# Residue Swaps in a Minibinder for a DUF3077 Domain-Containing Protein

The target is the DUF3077 domain-containing protein from Pseudomonas.

Target sequence: MKNNRHEKAPSAPTLEAYEAVNISEDIHMTKHTEVNEKLNAGAFKGPVTVALSFARCNIEGQDLYGVRPGVPAVDALNQASCTLYSVKKSLEDAGMSELVVTPSQAWLLHMAIESAKAAIDSVAEGLEKAR
Starting binder sequence: DSALQILDLDGMPVYLIQTEDGRVYAALFRVDDDGEEELVEVVDMDEDDGDERAEEAIKEAIRSQAPGLSDEEIDIITELMMGIIRVVVRMARN

Structure prediction before any mutation:
């Protein structure tokens, strides 16, 4: 009975809500400082991607594509986020009516999802190897 | 305290915040019609249920913003967003 469900509105302000306001103010002040520190850390070797293949293309199990190693983690994750945004918008456009995703559209979305996952996994593997 | 925007899914920026005592929070915002960021949810990623709370907050935000998506589509998108969040949390702790 969906119509009997109360909205998931936040309850009255709580300690977590008070802390959240303080965190929001801290975010605005910290963003400018953090960016400057990263720009000035010329010797900093932030995490990077490792080589990671995907898109199996034959019965021997060979992969056609791969994540290039050595890409800064921030850049790889931003690219994955952009790809995820595009997938969301494509699915939203296709799913707003009774229309179904065509086989060719499904293939494109599959490849986009697989590439985003590969980028995320490449950064994660790089962090594990740096330990 | 430090804060880093780790992703923005169609006007829903997500920040990772590490306090001076080392605790890590994920903060989900929504951009209103005036372009101001409005806090929607804060999750303590060091709590035992932090991943679950972050996942549910993301699912609810996607469901609200894109009501035409199926539960399976929402789950796929949420899984990838959680993958990004988990990686950045690990980066912050290193």
């Amino acid at each position: 009975m969906k119509n009997n469900r109360h909205e998931k509105a936040p309850s009255a302000p709580t300690l977590e809500a008070y802390e959240a306001v303080n965190i929001s103010e801290d975010i605005h002040m910290t963003k400018h400082t953090e960016v400057n520190e990263k720009l000035n850390a010329g010797a900093f070797k932030g995490p990077v991607t490792v080589a990671l293949s995907f898109a199996r293309c034959n019965i021997e199990g060979q992969d056609l594509y791969g994540v290039r190693p050595g890409v800064p983690a921030v850049d790889a994750l931003n690219q994955a986020s952009c790809t995820l945004y595009s997938v969301k918008k494509s699915l939203e456009d296709a799913g707003m009516s009774e229309l179904v995703v065509t086989p060719s559209q499904a293939w494109l979305l599959h490849m986009a999802i697989e590439s985003a996952k590969a980028a995320i996994d490449s950064v994660a593997e790089g962090l594990e190897k740096a330990r | 305290d430090s804060a880093l925007q780790i992703l923005d899914l169609d006007g829903m920026p997500v920040y990772l915040i590490q306090t001076e005592d080392g605790r890590v929070y994920a903060a989900l915002f929504r951009v209103d019609d005036d372009g101001e960021e409005e806090l929607v949810e804060v999750v303590d990623m060091d709590e035992d249920d932090g991943d679950e709370r972050a996942e549910e907050a993301i699912k609810e935000a996607i469901r609200s913003q894109a009501p035409g998506l199926s539960d399976e589509e929402i789950d796929i998108i949420t899984e990838l967003m959680m993958g990004i969040i988990r990686v950045v949390v690990r980066m912050a702790r290193n």

Every structure and every verdict on binding here is computed; none comes from an experiment.

## Round 1: L9M + D10K + E73F + I84V

Problem: The parent, for now the starting design, takes four swaps. Binder Leu9 packs against target Leu84, Tyr85 and Lys88. Asp10 packs against target Tyr85 and forms a salt bridge with Lys88, though it also sits near the like-charged Glu92. On helix 2, Glu73 rests on target Leu91, and Ile84 on Ser81 and Ile120. Does the set help?

Solution: The set is expected to reduce affinity, so the parent stays. The variant's modelled placement is too uncertain to read new contacts. One likely factor is charge: Lys10 would bring a positive group towards target Lys88, where Asp10 brought a negative one. The four effects cannot be separated.

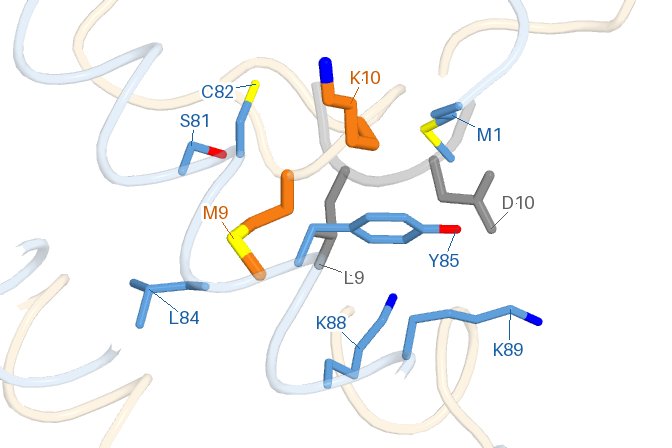
Close-up of D10K and L9M, with the old side chains gray, the new ones orange and target residues, including Leu84, Tyr85 and Lys88, blue. Dashes in these pictures mark polar contacts in a single prediction; the text counts only contacts that most of the models share.

## Round 2: D8M + L9M + E73R

Problem: Binder Asp8, in the loop before helix 1, makes only slight contact with target Ser81. Leu9 and Glu73 hold the contacts described in round 1. What happens when all three change?

Solution: The variant scores below the parent, which is kept. Again the model gives no trustworthy view of the new side chains. Met9 is still hydrophobic, so loss of greasy character there does not explain the result, and the contacts leave the cause open.

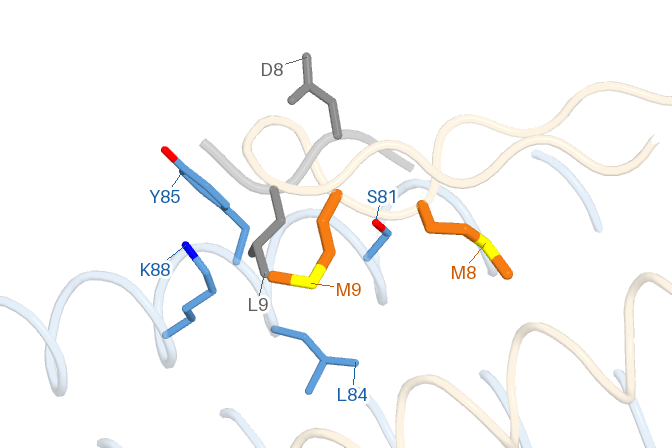
Close-up of L9M and D8M, with target Ser81, Leu84, Tyr85 and Lys88.

## Round 3: G11D + E47D

Problem: Both swaps fall in binder loops, at positions with no lasting contact with the target. Can they matter?

Solution: The modelled interface improves, and this variant becomes the parent. Neither new Asp reaches the target steadily. Elsewhere, binder Arg90 now packs against target Leu127, while Tyr25 lets go of Ile23. The contacts do not show why the two swaps help.

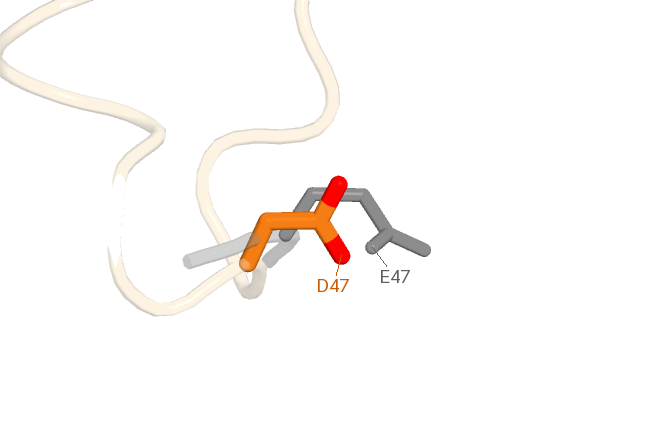
Close-up of E47D, with no target residue close enough to be drawn.

## Round 4: D10N + R90Q

Problem: Binder Asp10 packs against target Tyr85 and Lys89 and bridges to Lys88 and Lys89, with Glu92 still close by. Arg90, on helix 2, packs against target Leu127 and pairs with Glu128. Both charged residues become neutral amides. Is that a fair trade?

Solution: Affinity is expected to fall sharply, and the parent is unchanged. No new contacts can be read with confidence. The likely reason is lost charge, since neither Asn nor Gln can form a salt bridge.

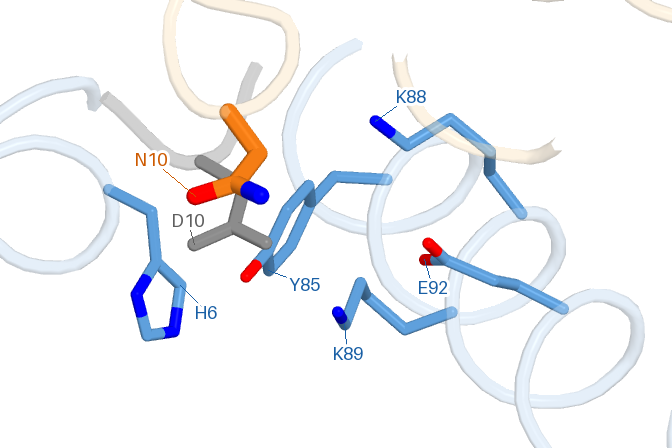
Close-up of D10N, with target His6, Tyr85, Lys88, Lys89 and Glu92.

## Round 5: S2E + Q5Y + D10G

Problem: On strand 1, binder Ser2 grazes target Thr30 and Gln5 grazes Lys31. Asp10 keeps its packing and salt bridges from round 4. What do a new acid, a new aromatic and a glycine do together?

Solution: The variant scores far above the parent and replaces it. The binder shifts on the target. Tyr5 packs against target Asn36 and Leu77, and hydrogen-bonds to Asn78 and to the backbone of Leu77 and Asn78. Its neighbour Ile6 gains packing on His32 and Val35, plus a backbone hydrogen bond to Asn36. Glu2 has no steady contact, and Gly10 only brushes His28 and Tyr85. Tyr5's ring probably offers more to pack than Gln5 did, but the set was never split.

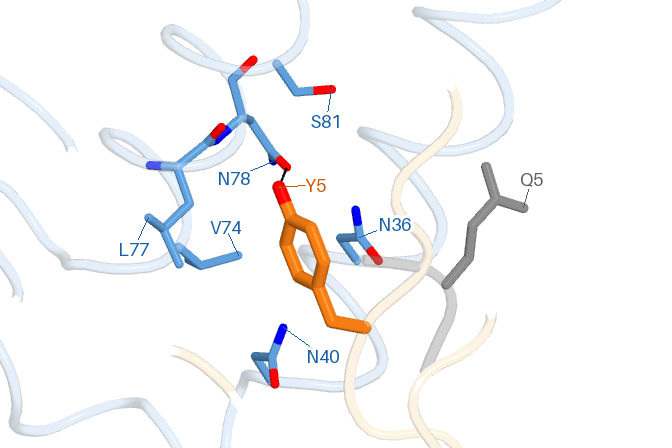
Close-up of Q5Y, the old binder laid onto the new pose, with target Asn36, Leu77 and Asn78 among the residues drawn.

## Round 6: L9Y + L80M + A92Y

Problem: Binder Leu9 packs against target Leu84 and Tyr85, and its backbone hydrogen-bonds to Lys88. Leu80 packs against target Leu84 and Lys117, while Ala92 barely meets Phe44. Would larger or longer side chains serve better?

Solution: The modelled interface deteriorates badly, and the parent stands. In a shifted pose, Tyr9 merely grazes target Ser81 and Tyr92 finds no steady partner. Met80 does pack, against Leu84, Ile113, Ala116 and Lys117. Tyr is bulkier and more polar than Leu, which may suit position 9 poorly.

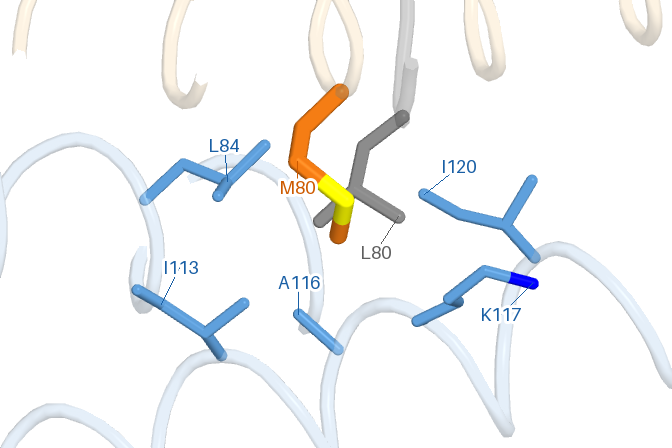
Close-up of L80M, with target Leu84, Ile113, Ala116, Lys117 and Ile120.

## Round 7: D11F + E37M

Problem: Binder Asp11 lightly touches target His28. Glu37, on strand 4, forms a salt bridge with Lys31. How do two hydrophobic replacements fare?

Solution: Much worse than the parent, which remains in place: the pair is expected to reduce affinity strongly. Its placement is not modelled reliably. Met37 has no charge to pair with target Lys31, a plausible part of the loss.

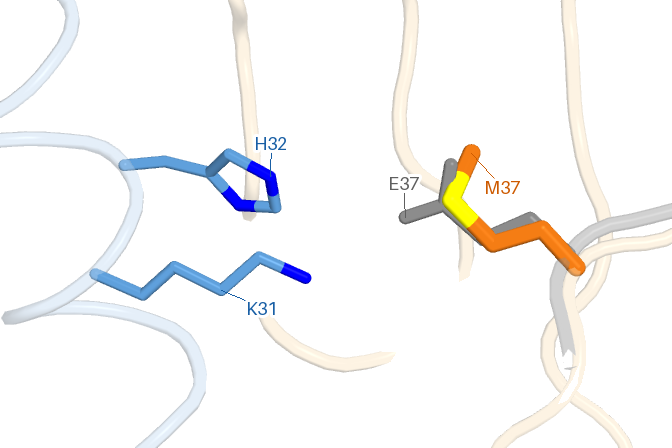
Close-up of E37M, the variant laid onto the earlier design's pose, with target Lys31 and His32.

## Round 8: A3V + Y5R + A66N + A92L

Problem: Binder Ala3 packs against target Leu39, Tyr5 holds its contacts with Asn36, Leu77 and Asn78, Ala66 packs against Glu92, and Ala92 grazes Phe44. Which way does this foursome go?

Solution: It scores far below the parent, so nothing carries forward. The pose moves. Arg5 just brushes target Val35, Val3 just brushes Thr30, and Leu92 has no steady contact. Asn66 still packs against Glu92 and adds a hydrogen bond to Lys88. The likeliest cost is the aromatic ring at position 5, which Arg lacks.

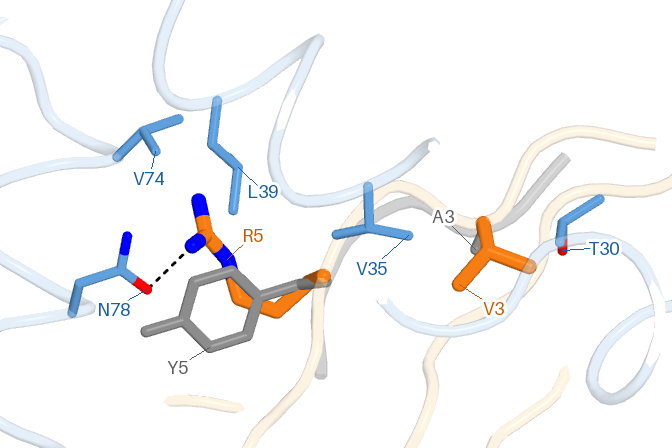
Close-up of Y5R and A3V, the old binder laid onto the new pose, with target Thr30, Val35, Leu39, Val74 and Asn78.

## Round 9: D8E + E37R + L80G + R90A

Problem: Binder Asp8 now packs against and hydrogen-bonds to target His32. Glu37 pairs with Lys31, Leu80 packs against Leu84 and Lys117, and Arg90 packs against Leu127 while bridging to Glu128. Can the interface absorb all four swaps?

Solution: Affinity is expected to drop steeply, and the parent holds. All four new residues make only light contacts: Glu8 with target His32, Ser81 and Tyr85, Arg37 with Glu25, Gly80 with Leu84 and Ile120, and Ala90 with Leu127. Gly80 and Ala90 are probably too small to replace what was there.

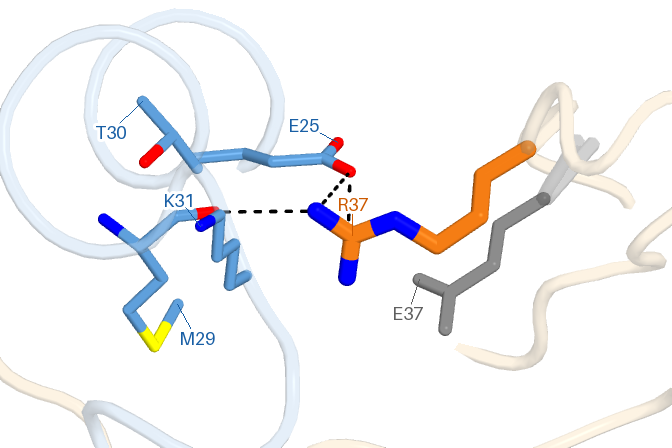
Close-up of E37R, the old binder laid onto the new pose, with target Glu25, Met29, Thr30 and Lys31.

## Round 10: Y5D + A66E + R90H

Problem: Binder Tyr5, Ala66 and Arg90 have the contacts already given, with Asn36, Leu77 and Asn78, with Glu92, and with Leu127 and Glu128 of the target. What follows from two new acids and a histidine?

Solution: The modelled interface is much poorer, and the parent is retained. The new contacts cannot be trusted. Glu66 would probably meet target Glu92 as a like charge, though the other two swaps may cost as much.

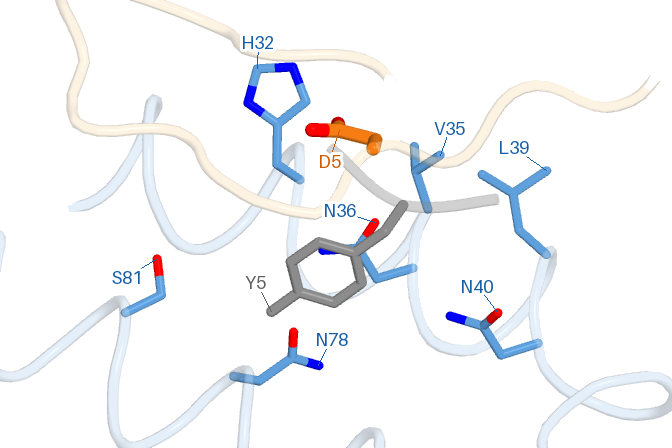
Close-up of Y5D, the variant laid onto the earlier design's pose, with target Asn36, Leu39 and Asn78 among the residues drawn.

## Round 11: E37Q + M91L

Problem: Binder Glu37 bridges to target Lys31. Met91, on helix 2, packs against Phe44, Pro47, Ala73 and Leu127. Both swaps are modest in size. Are they modest in effect?

Solution: No; the variant scores far below the parent, which stays. Gln37 only skims target His28, and Leu91 keeps Pro47 and Leu127 but not Phe44 or Ala73. Gln is neutral, so the salt bridge goes, which probably contributes.

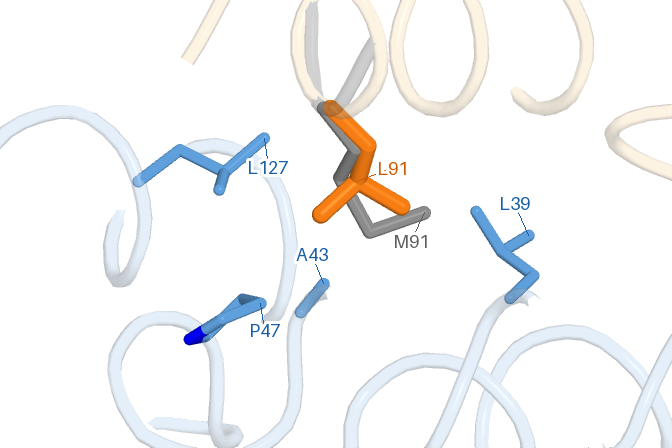
Close-up of M91L, the old binder laid onto the new pose, with target Leu39, Ala43, Pro47 and Leu127.

## Round 12: A3S + Y5V + R90Q + A92L

Problem: Binder Ala3 packs against target Leu39 and Ala92 grazes Phe44. Tyr5 and Arg90 have their usual partners. Does Val5 or Gln90 make an adequate stand-in?

Solution: Together, the swaps are expected to reduce affinity greatly, and the parent survives. Val5 packs against target Leu39 alone, Gln90 keeps Leu127 but loses the bridge to Glu128, and Ser3 and Leu92 have no steady contact. Val has neither Tyr's ring nor its hydroxyl, a likely handicap.

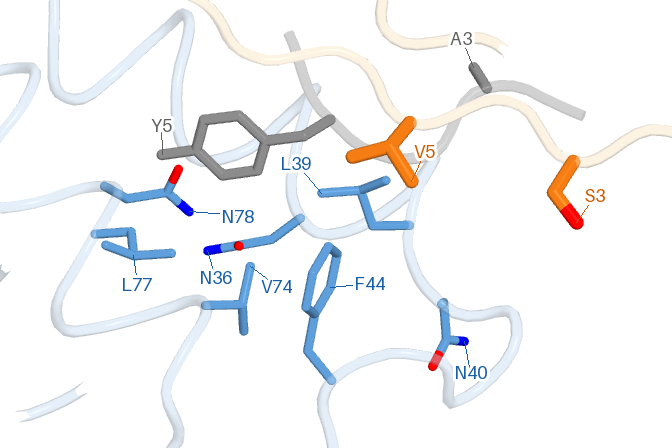
Close-up of Y5V and A3S, with target Asn36, Leu39, Leu77 and Asn78 among the residues drawn.

## Round 13: L7V + D11Y + I77T

Problem: Binder Leu7 lightly touches target Ser81, Asp11 lightly touches His28, and Ile77 packs against Lys88. What is the result of changing all three?

Solution: The modelled interface worsens by a wide margin, leaving the parent as it was. No dependable pose shows the new contacts. Thr77 is smaller and more polar than Ile, so it may pack less well.

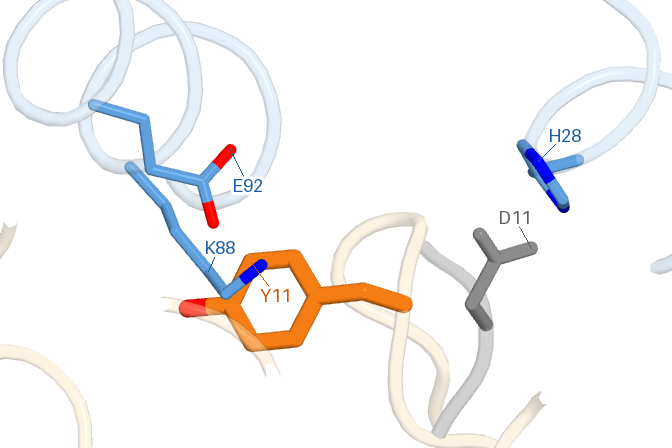
Close-up of D11Y, the variant laid onto the earlier design's pose, with target His28, Lys88 and Glu92.

## Round 14: Y5E + G10I

Problem: Binder Tyr5 keeps its packing and hydrogen bonds, and Gly10 brushes target His28 and Tyr85. How do an acid and a bulky aliphatic compare?

Solution: They score far below the parent, which is kept. The model is unsure where the variant sits. Glu5 gives up the aromatic ring that packs against target Asn36 and Leu77, a probable cause, though Ile10 may share the blame.

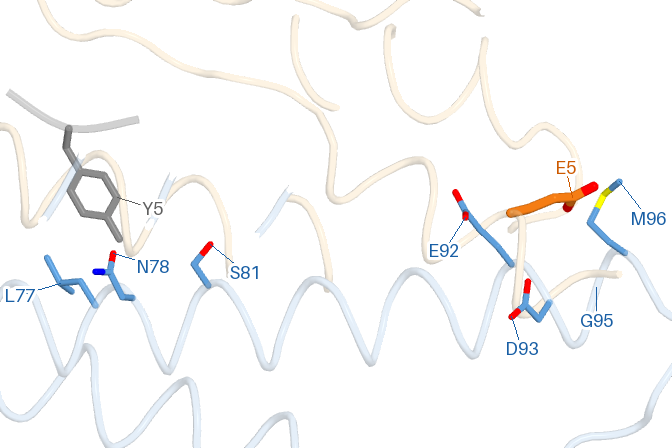
Close-up of Y5E, the variant laid onto the earlier design's pose, with target Leu77, Asn78, Ser81 and Glu92 among the residues drawn.

## Round 15: L4M + A66L + R90L

Problem: Binder Leu4 packs against target Phe44, and its backbone hydrogen-bonds to Asn40. Ala66 packs against Glu92, and Arg90 serves Leu127 and Glu128. Does more hydrophobic surface pay?

Solution: Affinity is expected to fall heavily, so the parent remains. The new contacts are unresolved. Leu90 could still pack, but it has no charge for target Glu128, which likely hurts.

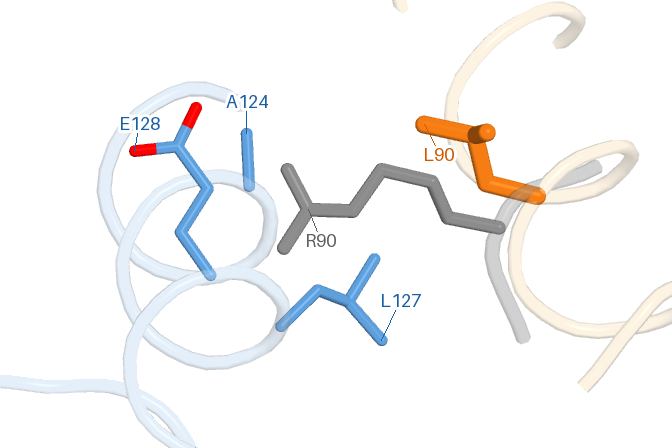
Close-up of R90L, with target Ala124, Leu127 and Glu128.

## Round 16: L80A + M91R

Problem: Binder Leu80 packs against target Leu84 and Lys117, and Met91 against Phe44, Pro47, Ala73 and Leu127. What if one shrinks and the other gains a charge?

Solution: The modelled interface deteriorates severely, and the parent is untouched. The pose is too uncertain for contacts. Arg91 would probably place a charge among largely hydrophobic target residues.

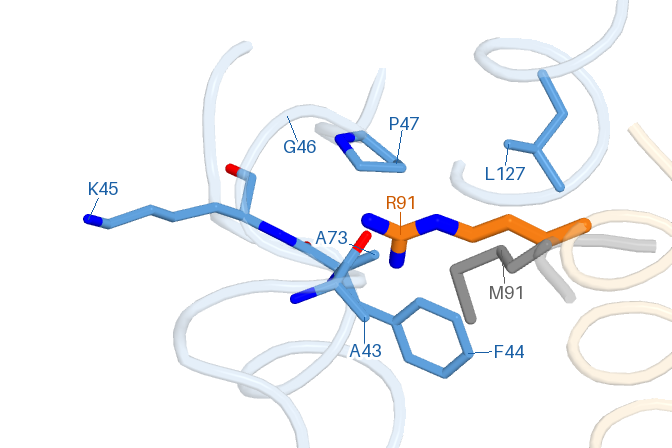
Close-up of M91R, the variant laid onto the earlier design's pose, with target Phe44, Pro47, Ala73 and Leu127 among the residues drawn.

## Round 17: D1S + A3V + A66S + E73N

Problem: Binder Asp1 has no steady contact, Ala3 packs against target Leu39, Ala66 against Glu92, and Glu73 against Leu91. Where does this combination land?

Solution: It scores above the parent and takes its place. Ser66 keeps its packing on target Glu92 and adds a hydrogen bond to it, Asn73 still packs against Leu91, and Leu9 regains Lys88. Val3 only grazes Leu39, and Ser1 touches nothing steadily. Ser66's small polar side chain probably helps, but no variant tests it alone.

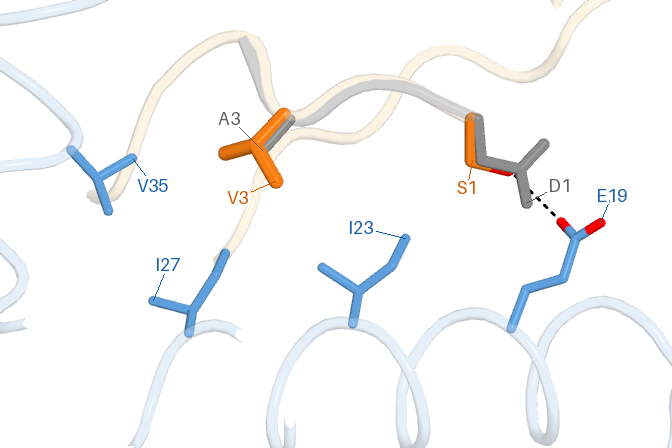
Close-up of A3V and D1S, the old binder laid onto the new pose, with target Glu19, Ile23, Ile27 and Val35.

## The best design

The round 17 variant is the best overall, and is predicted to bind far better than the starting design.

Final binder sequence: SEVLYILDLGDMPVYLIQTEDGRVYAALFRVDDDGEEELVEVVDMDDDDGDERAEEAIKEAIRSQSPGLSDENIDIITELMMGIIRVVVRMARN

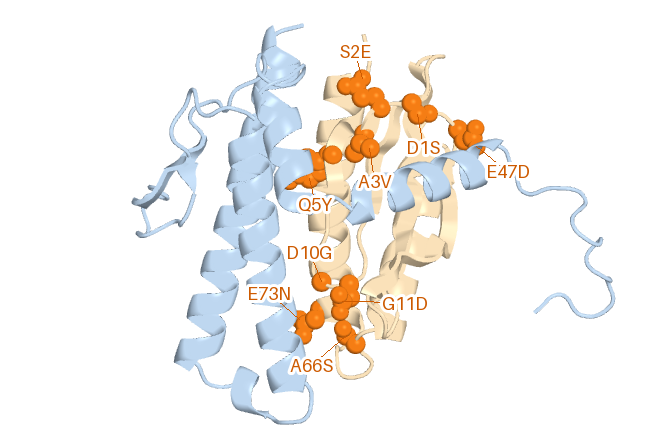
The whole final complex, target pale blue and binder pale orange, with side chains that differ from the start as orange spheres.

## What this target wants from a binder

The predictions favor an aromatic, hydrogen-bonding Tyr at binder position 5, beside target Asn36, Leu77 and Asn78. Arg, Asp, Val and Glu there all belong to sets that score far lower. They also favor Arg90, which packs against target Leu127 and pairs with Glu128; Gln, Ala, His and Leu all appear in losing sets.

Hydrophobic side chains suit the helix 2 face: Leu80 against target Leu84 and Lys117, and Met91 against Phe44, Pro47 and Leu127. Shrinking Leu80 or charging position 91 looks unwise. Leu9 also seems worth keeping, since sets with Met or Tyr there fall short.

Near target Glu92, small polar Ser66 is favored, while Glu risks like-charge repulsion. Gly10 and Asn73 sit in the best design, though neither was tested alone. Replacing Glu37 accompanies large losses, yet its bridge to target Lys31 is not among the final contacts, so its role is less certain.

Nearly all of this rests on combined swaps. A3V appears in both a losing set and a winning one, a reminder that a swap's company matters.